Reading a nanobody interface with a YecA family protein

The target is a bacterial YecA family protein, or possibly one domain of it. Its binding site is mostly helical, with hydrophobic and aromatic side chains lying among polar and acidic ones.

Target sequence: MAVAAMPLEELEPWLRARPEQHPVATSLPMLDGYVAAIVAGPVSFSPPDWICPLLAIDANAFNHGGTSELAAISAVVLRHNDISDVLSTAPHRFAPVHGRKPNGDVDARPWCQGYHAAMRLRLSAWAPLLDISNIHHGLLLPILLHCVDDQGRPLLGLPRKGRETEEFLRNAYADIPNVVEAIRQYWMPTRYARAR

The binder is a nanobody of 118 residues that reaches the site mainly through its three variable loops, CDR1, CDR2 and CDR3.

Starting nanobody sequence: ELQLVESGGGLVQAGGSLTVSCAASGFTSGTILMHWSRQAPGKERELVATIFKSGATYYADTVKGRFTISRDNAKNTLYLQMNSLKPEDTAMYYCARLIGNNKITVYWGQGTQVTVSG

Predicted structure:
């Protein structure tokens, strides 16, 4: 793709300007979490298979130069490659893109919801880590405990609201870089093994 | 090679308290998380409590509000404070540590028995 990538400061307004297309990502944090799940996940998708839902674009957009869609695709590919490179060479430097709450605290919810949305592209491939009897299941907790289902209910059945739950959610974002790399390592032996 | 040794198990009356410990010896760099699991006779191993590298903690619903996981990084020791113990808490308690360097490796201790009577 011989086109300049859209700058990040243009990408988020571009996503927000297209609500009627129902893109999976409605913010940069959500886009970033989605892309991280693709890099670190169990399935090696072709680019149209994961980018088209993310941006709510047609696969033909990959073939038309000089469009904002192709510039957005290029920005997503650059971020994907950056995450892949940093995780493989210097994982301690991996930095998720998070927003802030009004009180200044890190808001990891959009990032984690984006991660979960990417998992849903082929949720059956994630089944081993979703199994609570798997010793590695804990790797998903810093991410999925921030997530809600389609009805707004906690995805993993979080306990009732309280001080202990609030402390976990406030602090767990700091573990996200480590668990993403660990999840990537968990899937590496089987990532290309077979389609599902 | 990393070794984990649990201690502090024993017999305690229902409603009582007990702390179990897990001392690590060897290489601990790259720790992602540590946890306590338990296994009662004839049952599957159950995750009890987790502490992540950041210090964030998570508990199974069956122990929430009664158990506290903590650590002393200077001593490479993981703790589980168990309060308001019930007979159903009777189990072998295991600590585990997940290390992520080139691959994920899980280290287990051999366990310490907690028995709650009454």
């Amino acid at each position: 793709m011989a086109v300049a990538a859209m700058p990040l400061e243009e990408l988020e307004p571009w996503l927000r300007a297209r609500p009627e297309q129902h893109p999976v990502a409605t913010s940069l944090p959500m886009l970033d979490g989605y892309v991280a799940a693709i890099v670190a996940g169990p399935v090696s998708f072709s680019p149209p298979d994961w980018i088209c839902p993310l941006l709510a674009i047609d696969a033909n957009a990959f073939n038309h130069g000089g469009t904002s869609e192709l510039a957005a695709i290029s920005a997503v590919v650059l971020r994907h490659n950056d995450i892949s490179d940093v995780l493989s060479t210097a994982p301690h430097r991996f930095a998720p893109v998070h927003g802030r709450k009004p009180n200044g605290d890190v808001d990891a919810r959009p990032w984690c919801q984006g991660y979960h949305a990417a998992m849903r592209l082929r949720l059956s491939a994630w089944a081993p880590l979703l199994d609570i009897s798997n010793i590695h299941h804990g790797l998903l907790l810093p991410i999925l405990l921030h997530c809600v289902d389609d009805q707004g209910r906690p995805l993993l059945g979080l306990p009732r609201k309280g001080r202990e739950t609030e402390e976990f959610l406030r602090n767990a974002y700091a573990d996200i870089p480590n668990v993403v790399e660990a999840i990537r390592q968990y899937w590496m032996p089987t990532r290309y093994a077979r389609a599902r | 090679e990393l070794q984990l040794v649990e201690s502090g198990g024993g017999l305690v009356q229902a409603g009582g308290s007990l702390t179990v410990s897990c001392a690590a010896s060897g290489f601990t760099s790259g720790t992602i998380l540590m946890h306590w699991s338990r296994q009662a006779p004839g049952k599957e191993r159950e995750l009890v409590a987790t502490i992540f590298k950041s210090g964030a903690t998570y508990y199974a619903d069956t122990v929430k509000g009664r158990f506290t996981i903590s650590r002393d990084n200077a001593k490479n020791t993981l703790y589980l404070q168990m309060n308001s113990l019930k007979p159903e808490d009777t189990a072998m308690y295991y600590c585990a540590r997940l290390i992520g360097n080139n691959k994920i490796t899980v280290y287990w201790g051999q366990g310490t028995q907690v028995t709650v009577s009454g």

Residues are numbered sequentially along each chain, not by an antibody scheme. All structures and binding changes here are computed predictions, not measurements. Each variant is made from the current lead, the best design so far, and compared with it.

With phenylalanine 52 to tyrosine in the binder's CDR2, is binding tightened or loosened?

Prediction: Tightened, by the look of the model. Phe52 lies against target Gly138, Leu141, Pro142, Phe168 and Asp175. Tyr52 stays against Pro142, Phe168 and Asp175 and forms a hydrogen bond to the backbone of Gly138, while binder Lys64 gains one to target Thr165. The likely advantage is a hydroxyl that adds a polar anchor without giving up the aromatic ring. This variant becomes the current lead.

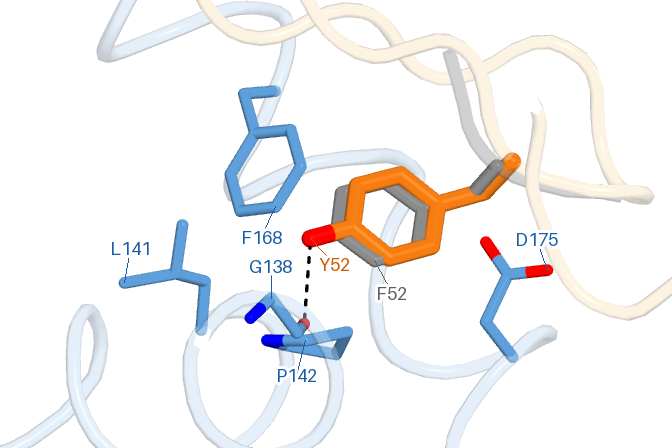
Phenylalanine 52 to tyrosine, with the old side chain in gray, the new one in orange, and target Gly138, Leu141, Pro142, Phe168 and Asp175 in blue. Throughout, dashed lines are the polar contacts of just the one model drawn; the text follows the consensus of the predictions, so the two can differ.

Does the variant with histidine 35 to tyrosine and tyrosine 59 to histidine lose affinity for the target?

Prediction: Yes, it is expected to lose affinity. In CDR1, Tyr35 keeps the contact with target Ile135 and adds a hydrogen bond to its backbone. In CDR2, His59 still rests on target Glu164 and now hydrogen-bonds to it too. These gains do not explain the decline, and neither mutation can be blamed alone. Both are dropped.

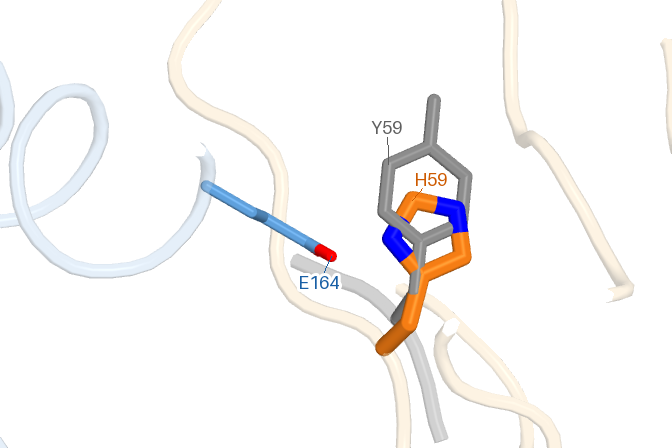
Tyrosine 59 to histidine, beside target Glu164.

Tyrosine 52 to valine: keep or toss, as far as binding goes?

Prediction: Toss; modelled binding worsens sharply. The variant cannot be placed reliably on the target. Valine is probably too short to cover target Pro142 and Phe168 as the ring does, and it has no hydroxyl to offer Gly138.

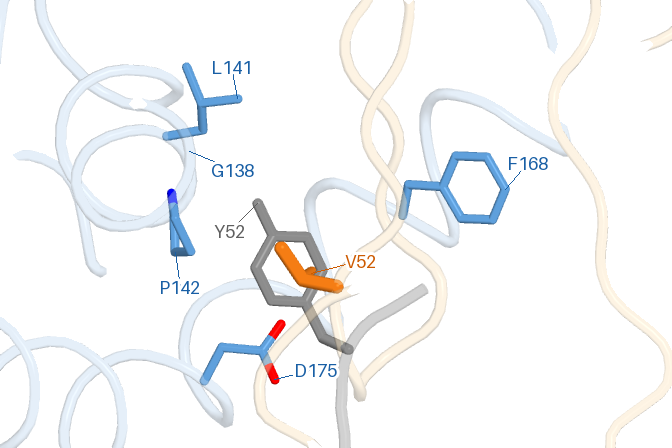
Tyrosine 52 to valine, with target Gly138, Leu141, Pro142, Phe168 and Asp175.

Can the isoleucine 32 to asparagine variant out-bind the current lead?

Prediction: No, it is predicted to fall short. In CDR1, Ile32 only grazes target Leu139, Val179 and Ala182. Asn32 makes a hydrogen bond to target Asn178, and binder Leu33 gains contact with target Leu139. A polar amide may suit this largely hydrophobic spot poorly even with a partner, so Ile32 stays.

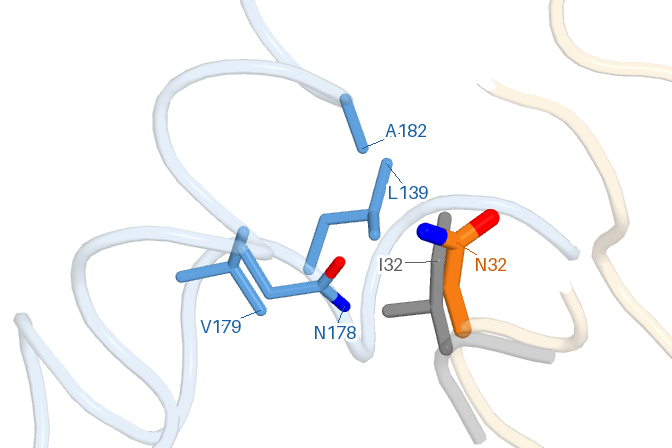
Isoleucine 32 to asparagine, near target Leu139, Asn178, Val179 and Ala182.

Is the isoleucine 104 to leucine variant predicted to be the better binder?

Prediction: Yes, predicted better. Either side chain at this CDR3 position sits against target His136, Ala182 and Tyr186. The backbone hydrogen bond to target Gln185 moves from binder Lys103 to Leu104, and binder Tyr59 eases away from target Glu164. Leucine branches farther from the backbone than isoleucine, which may let the loop settle more comfortably. Leu104 joins Tyr52 in the current lead.

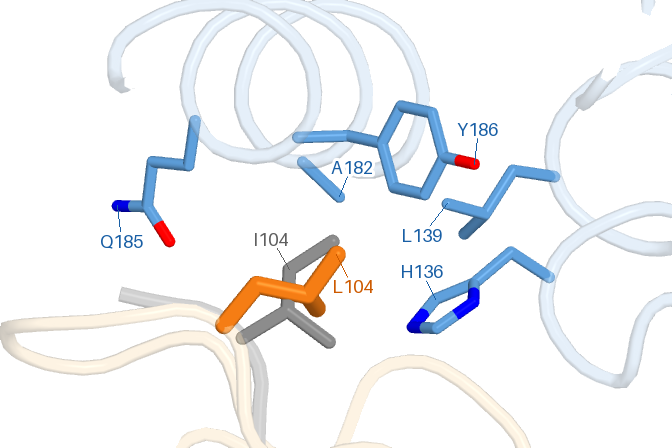
Isoleucine 104 to leucine, among target His136, Leu139, Ala182, Gln185 and Tyr186.

How does the variant with leucine 104 to serine and valine 106 to glutamine fare against the current lead?

Prediction: It fares far worse in the model. In the lead's CDR3, Leu104 covers target His136, Ala182 and Tyr186, and Val106 covers target Ile135 and His136. With both made polar, no trustworthy arrangement of the complex emerges. Lost hydrophobic packing is a plausible cause, though each mutation's share is unknown.

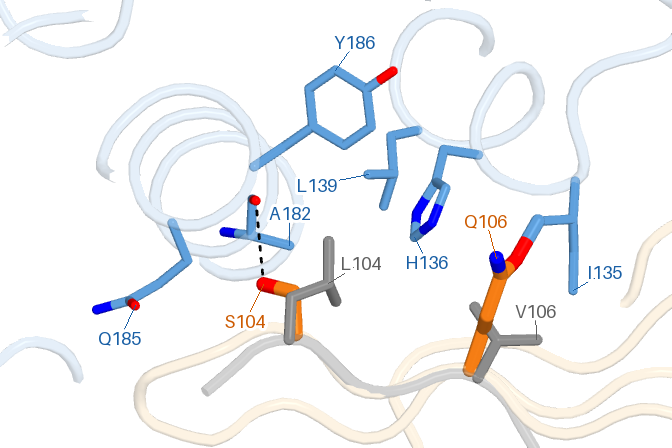
Leucine 104 to serine and valine 106 to glutamine, with target Ile135, His136, Ala182 and Tyr186.

With isoleucine 32 to histidine, is binding tightened or loosened?

Prediction: Greatly loosened, going by the model. In the current lead, Ile32 leans on target Ala182, whereas His32 finds no stable partner. Binder Leu33 leaves target Gly138, and binder Ile99 moves onto target Leu139, Asn178 and Ala182. This suggests that the polar ring fits poorly and the loops rearrange.

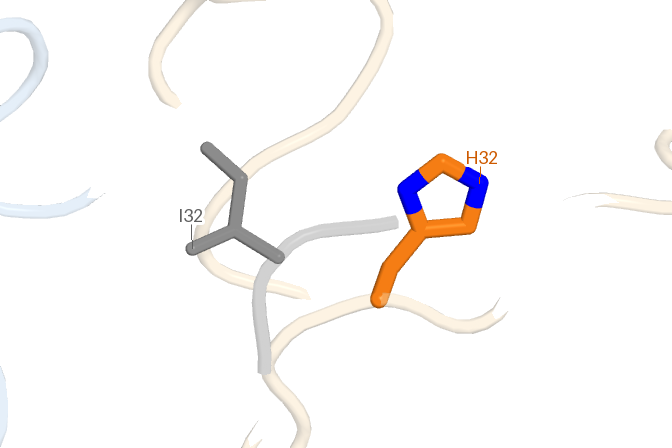
Isoleucine 32 to histidine, with the earlier binder laid onto the new pose and no target residue near enough to draw.

Does the threonine 57 to tryptophan variant lose affinity?

Prediction: No, computed affinity is about preserved. Thr57 in CDR2 just brushes target Phe168, and Trp57 rests on target Glu164 instead. The position seems to have room for a large ring but to gain little from it. The current lead keeps threonine.

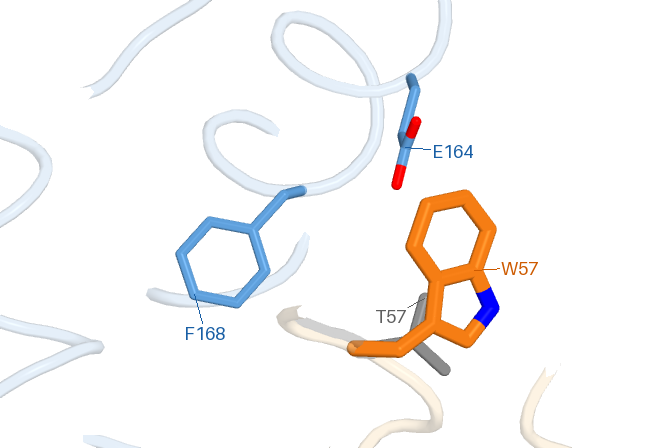
Threonine 57 to tryptophan, near target Glu164 and Phe168.

Serine 54 to aspartate: keep or toss?

Prediction: Toss; binding is expected to be much weaker. Ser54 in CDR2 holds target Asp175 through both backbone and side-chain hydrogen bonds. The variant has no dependable bound position, probably because aspartate sets a negative charge against the negative charge of Asp175.

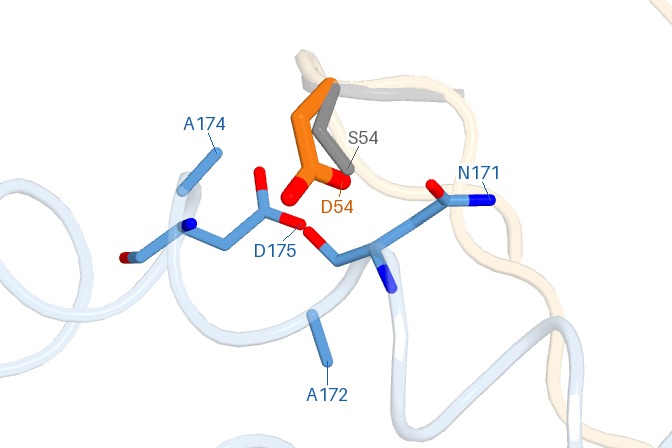
Serine 54 to aspartate, with the variant laid onto the earlier design's pose beside target Asn171, Ala172, Ala174 and Asp175.

Can the tyrosine 58 to methionine variant out-bind the current lead?

Prediction: No, its modelled binding falls far short. Tyr58 in CDR2 lies on target Leu141, Leu145 and Arg160, and hydrogen-bonds to that arginine. Met58 keeps the leucines and reaches target Phe168 but loses Arg160. Farther off, binder His35 loses its packing with target Ile135, as does binder Leu104 with target Ala182. A rigid ring may seat the whole binder in a way a flexible chain cannot.

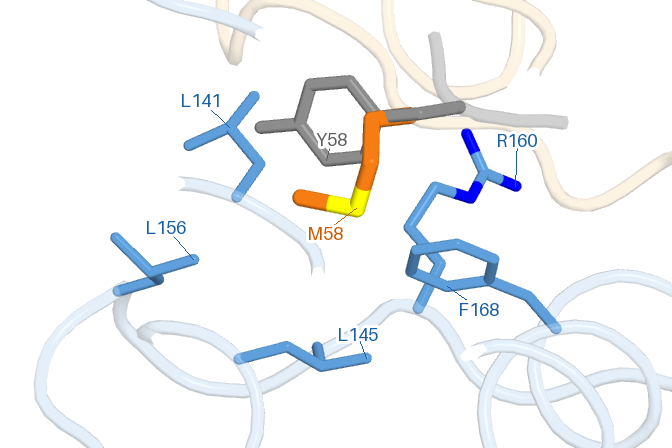
Tyrosine 58 to methionine, among target Leu141, Leu145, Leu156, Arg160 and Phe168.

Is the variant with glycine 100 to leucine and valine 106 to proline predicted to be the better binder?

Prediction: Yes, predicted better. In CDR3, Gly100 hardly reaches target Gln185, whereas Leu100 lies against target Glu181 and Ala182. Pro106 takes over valine's contacts with target Ile135 and His136. Binder Ile32 gains target Asn178, binder His35 trades packing on target Ile135 for a hydrogen bond to its backbone, and binder Leu104 lets go of target Gln185 and Tyr186. Added packing from leucine or a stiffer loop from proline could each help, but this variant cannot separate them. Both enter the current lead.

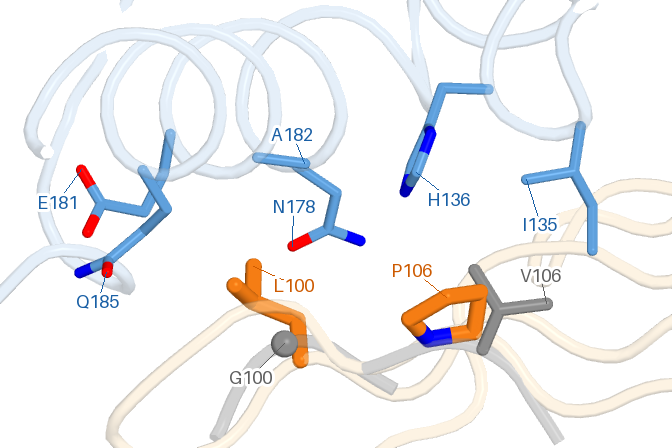
Glycine 100 to leucine and valine 106 to proline, with target Ile135, His136, Asn178, Glu181, Ala182 and Gln185.

How does the variant with histidine 35 to tyrosine and leucine 104 to phenylalanine compare with the current lead?

Prediction: It is expected to fare much worse. Tyr35 keeps the hydrogen bond to target Ile135 and adds packing there, while Phe104 adds target Leu139 and Gln185 to leucine's contacts. However, binder Leu33, Ala96 and Leu98 lose touch with target Gly138, Ile135 and His136, respectively. One or both of the larger rings may prop the surfaces apart.

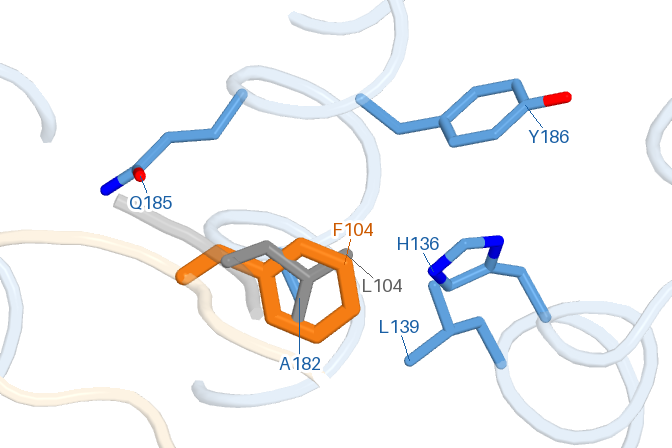
Leucine 104 to phenylalanine, among target His136, Leu139, Ala182, Gln185 and Tyr186.

With isoleucine 32 to methionine, is binding tightened or loosened?

Prediction: Loosened, by the look of the model. Ile32 now rests on target Asn178, and Met32 extends to target Leu139, Val179 and Ala182 as well. The wider contact does not account for the loss. Since asparagine and histidine also fall behind, isoleucine's compact, branched shape may matter as well as its hydrophobicity.

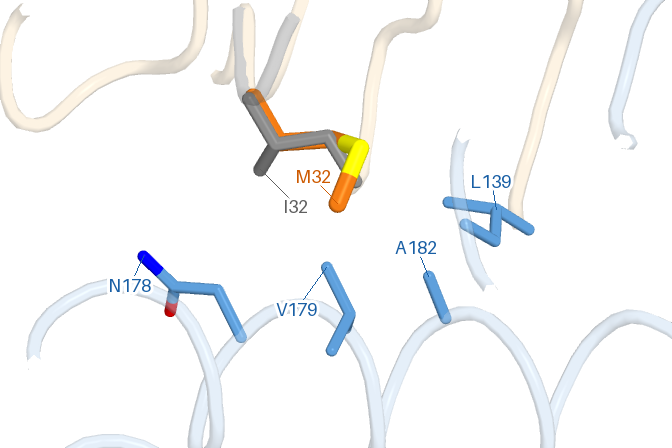
Isoleucine 32 to methionine, near target Leu139, Asn178, Val179 and Ala182.

Does the tyrosine 52 to arginine variant lose affinity?

Prediction: Yes, predicted affinity drops steeply. Tyr52 bonds to the backbone of target Gly138 and fits against Pro142, Phe168 and Asp175, but arginine yields no convincing complex. Although it could in principle pair with Asp175, it lacks, like valine, the aromatic ring this spot appears to need.

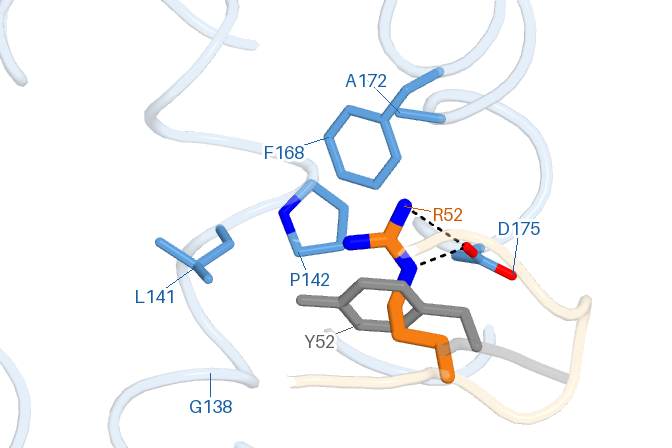
Tyrosine 52 to arginine, with target Gly138, Pro142, Phe168 and Asp175.

Serine 54 to alanine with tyrosine 58 to arginine: keep or toss?

Prediction: Toss; computed binding is far worse. Ala54 touches target Ala174 and retains the backbone hydrogen bond to target Asp175, but the side-chain bond is gone. Arg58 keeps target Leu145 and Phe168 while losing Leu141, and it brings a charge onto a hydrophobic patch. Either mutation, or both, could be responsible.

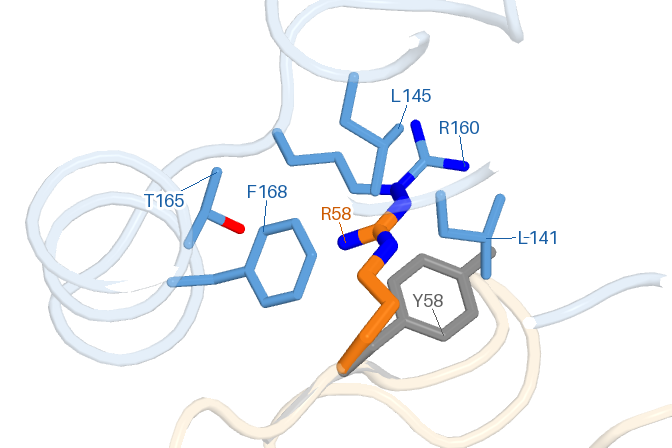
Tyrosine 58 to arginine, among target Leu141, Leu145, Arg160, Thr165 and Phe168.

Can the proline 106 to histidine variant out-bind the current lead?

Prediction: No, it is predicted to fall far short. Pro106 meets target Ile135 and His136, while His106 keeps only Ile135. Binder His35 and Ala96 also lose their hold on target Ile135, and binder Leu33 leaves target Gly138. The larger, polar ring probably disturbs a close fit that valine and proline both allow.

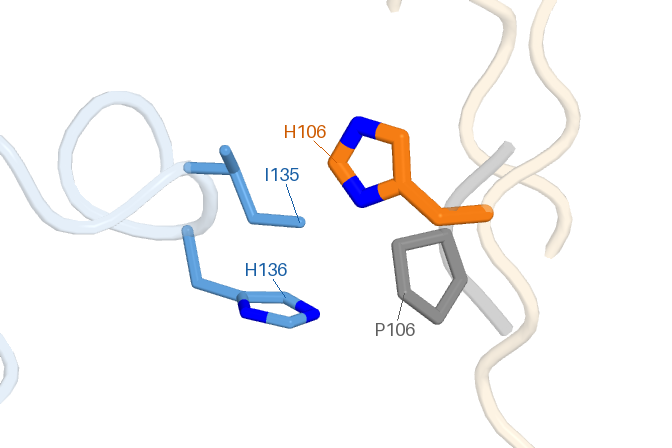
Proline 106 to histidine, beside target Ile135 and His136.

Is the lysine 53 to histidine variant predicted to be the better binder?

Prediction: No, predicted comparable. Both residues at this CDR2 position only skim target Asp175 and Asn178, so lysine's positive charge seems to contribute little despite the nearby acid. Lys53 stays.

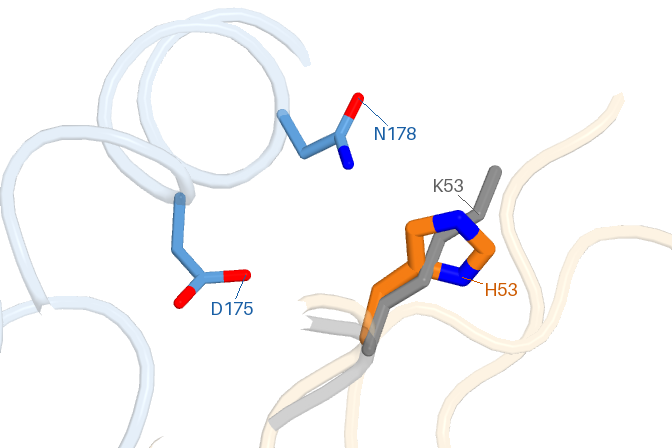
Lysine 53 to histidine, near target Asp175 and Asn178.

How does the variant with tyrosine 59 to threonine and leucine 100 to valine fare against the current lead?

Prediction: It fares about equally in the model. Thr59, like Tyr59, makes only glancing contact with target Glu164. Val100 keeps target Ala182 but loses Glu181. Meanwhile, binder Lys103 and Leu104 regain backbone hydrogen bonds to target Gln185, and Leu104 returns to target Tyr186, which may offset the loss. Neither mutation is carried forward.

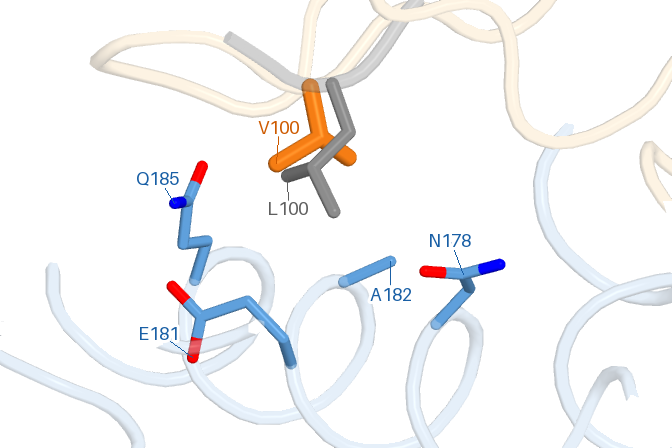
Leucine 100 to valine, near target Asn178, Glu181, Ala182 and Gln185.

The best design of the series combines phenylalanine 52 to tyrosine, glycine 100 to leucine, isoleucine 104 to leucine and valine 106 to proline. It is predicted to bind far better than the starting design, and its interface is modelled with confidence.

Final nanobody sequence: ELQLVESGGGLVQAGGSLTVSCAASGFTSGTILMHWSRQAPGKERELVATIYKSGATYYADTVKGRFTISRDNAKNTLYLQMNSLKPEDTAMYYCARLILNNKLTPYWGQGTQVTVSG

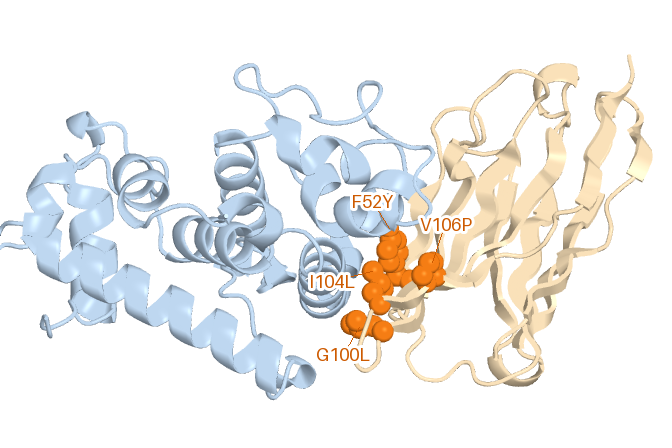
The whole final complex, with the target in pale blue, the binder in pale orange and the side chains that differ from the start as orange spheres.

In the binder's CDR2, the predictions favor aromatic rings on either side of a small hydrogen-bond donor. Tyr52 covers target Pro142 and Phe168 and bonds to the backbone of Gly138, Ser54 holds target Asp175, and Tyr58 lies across target Leu141, Leu145 and Phe168. Binder positions 53 and 57 appear more forgiving.

In CDR3, they favor nonpolar side chains of modest size: Leu104 against target His136 and Ala182, Pro106 against target Ile135 and His136, and leucine, or perhaps valine, at position 100 over target Ala182. In CDR1, isoleucine is preferred at position 32, and His35 is retained beside target Ile135, although its replacement is tested only alongside other mutations.

The predictions argue against removing the ring at binder position 52 or 58, placing an acid opposite target Asp175, making positions 104 and 106 polar together, or crowding target Ile135 and His136 with larger rings. They also advise against judging a mutation by its own new contacts, since several variants gain a hydrogen bond or extra packing and are still predicted to bind worse.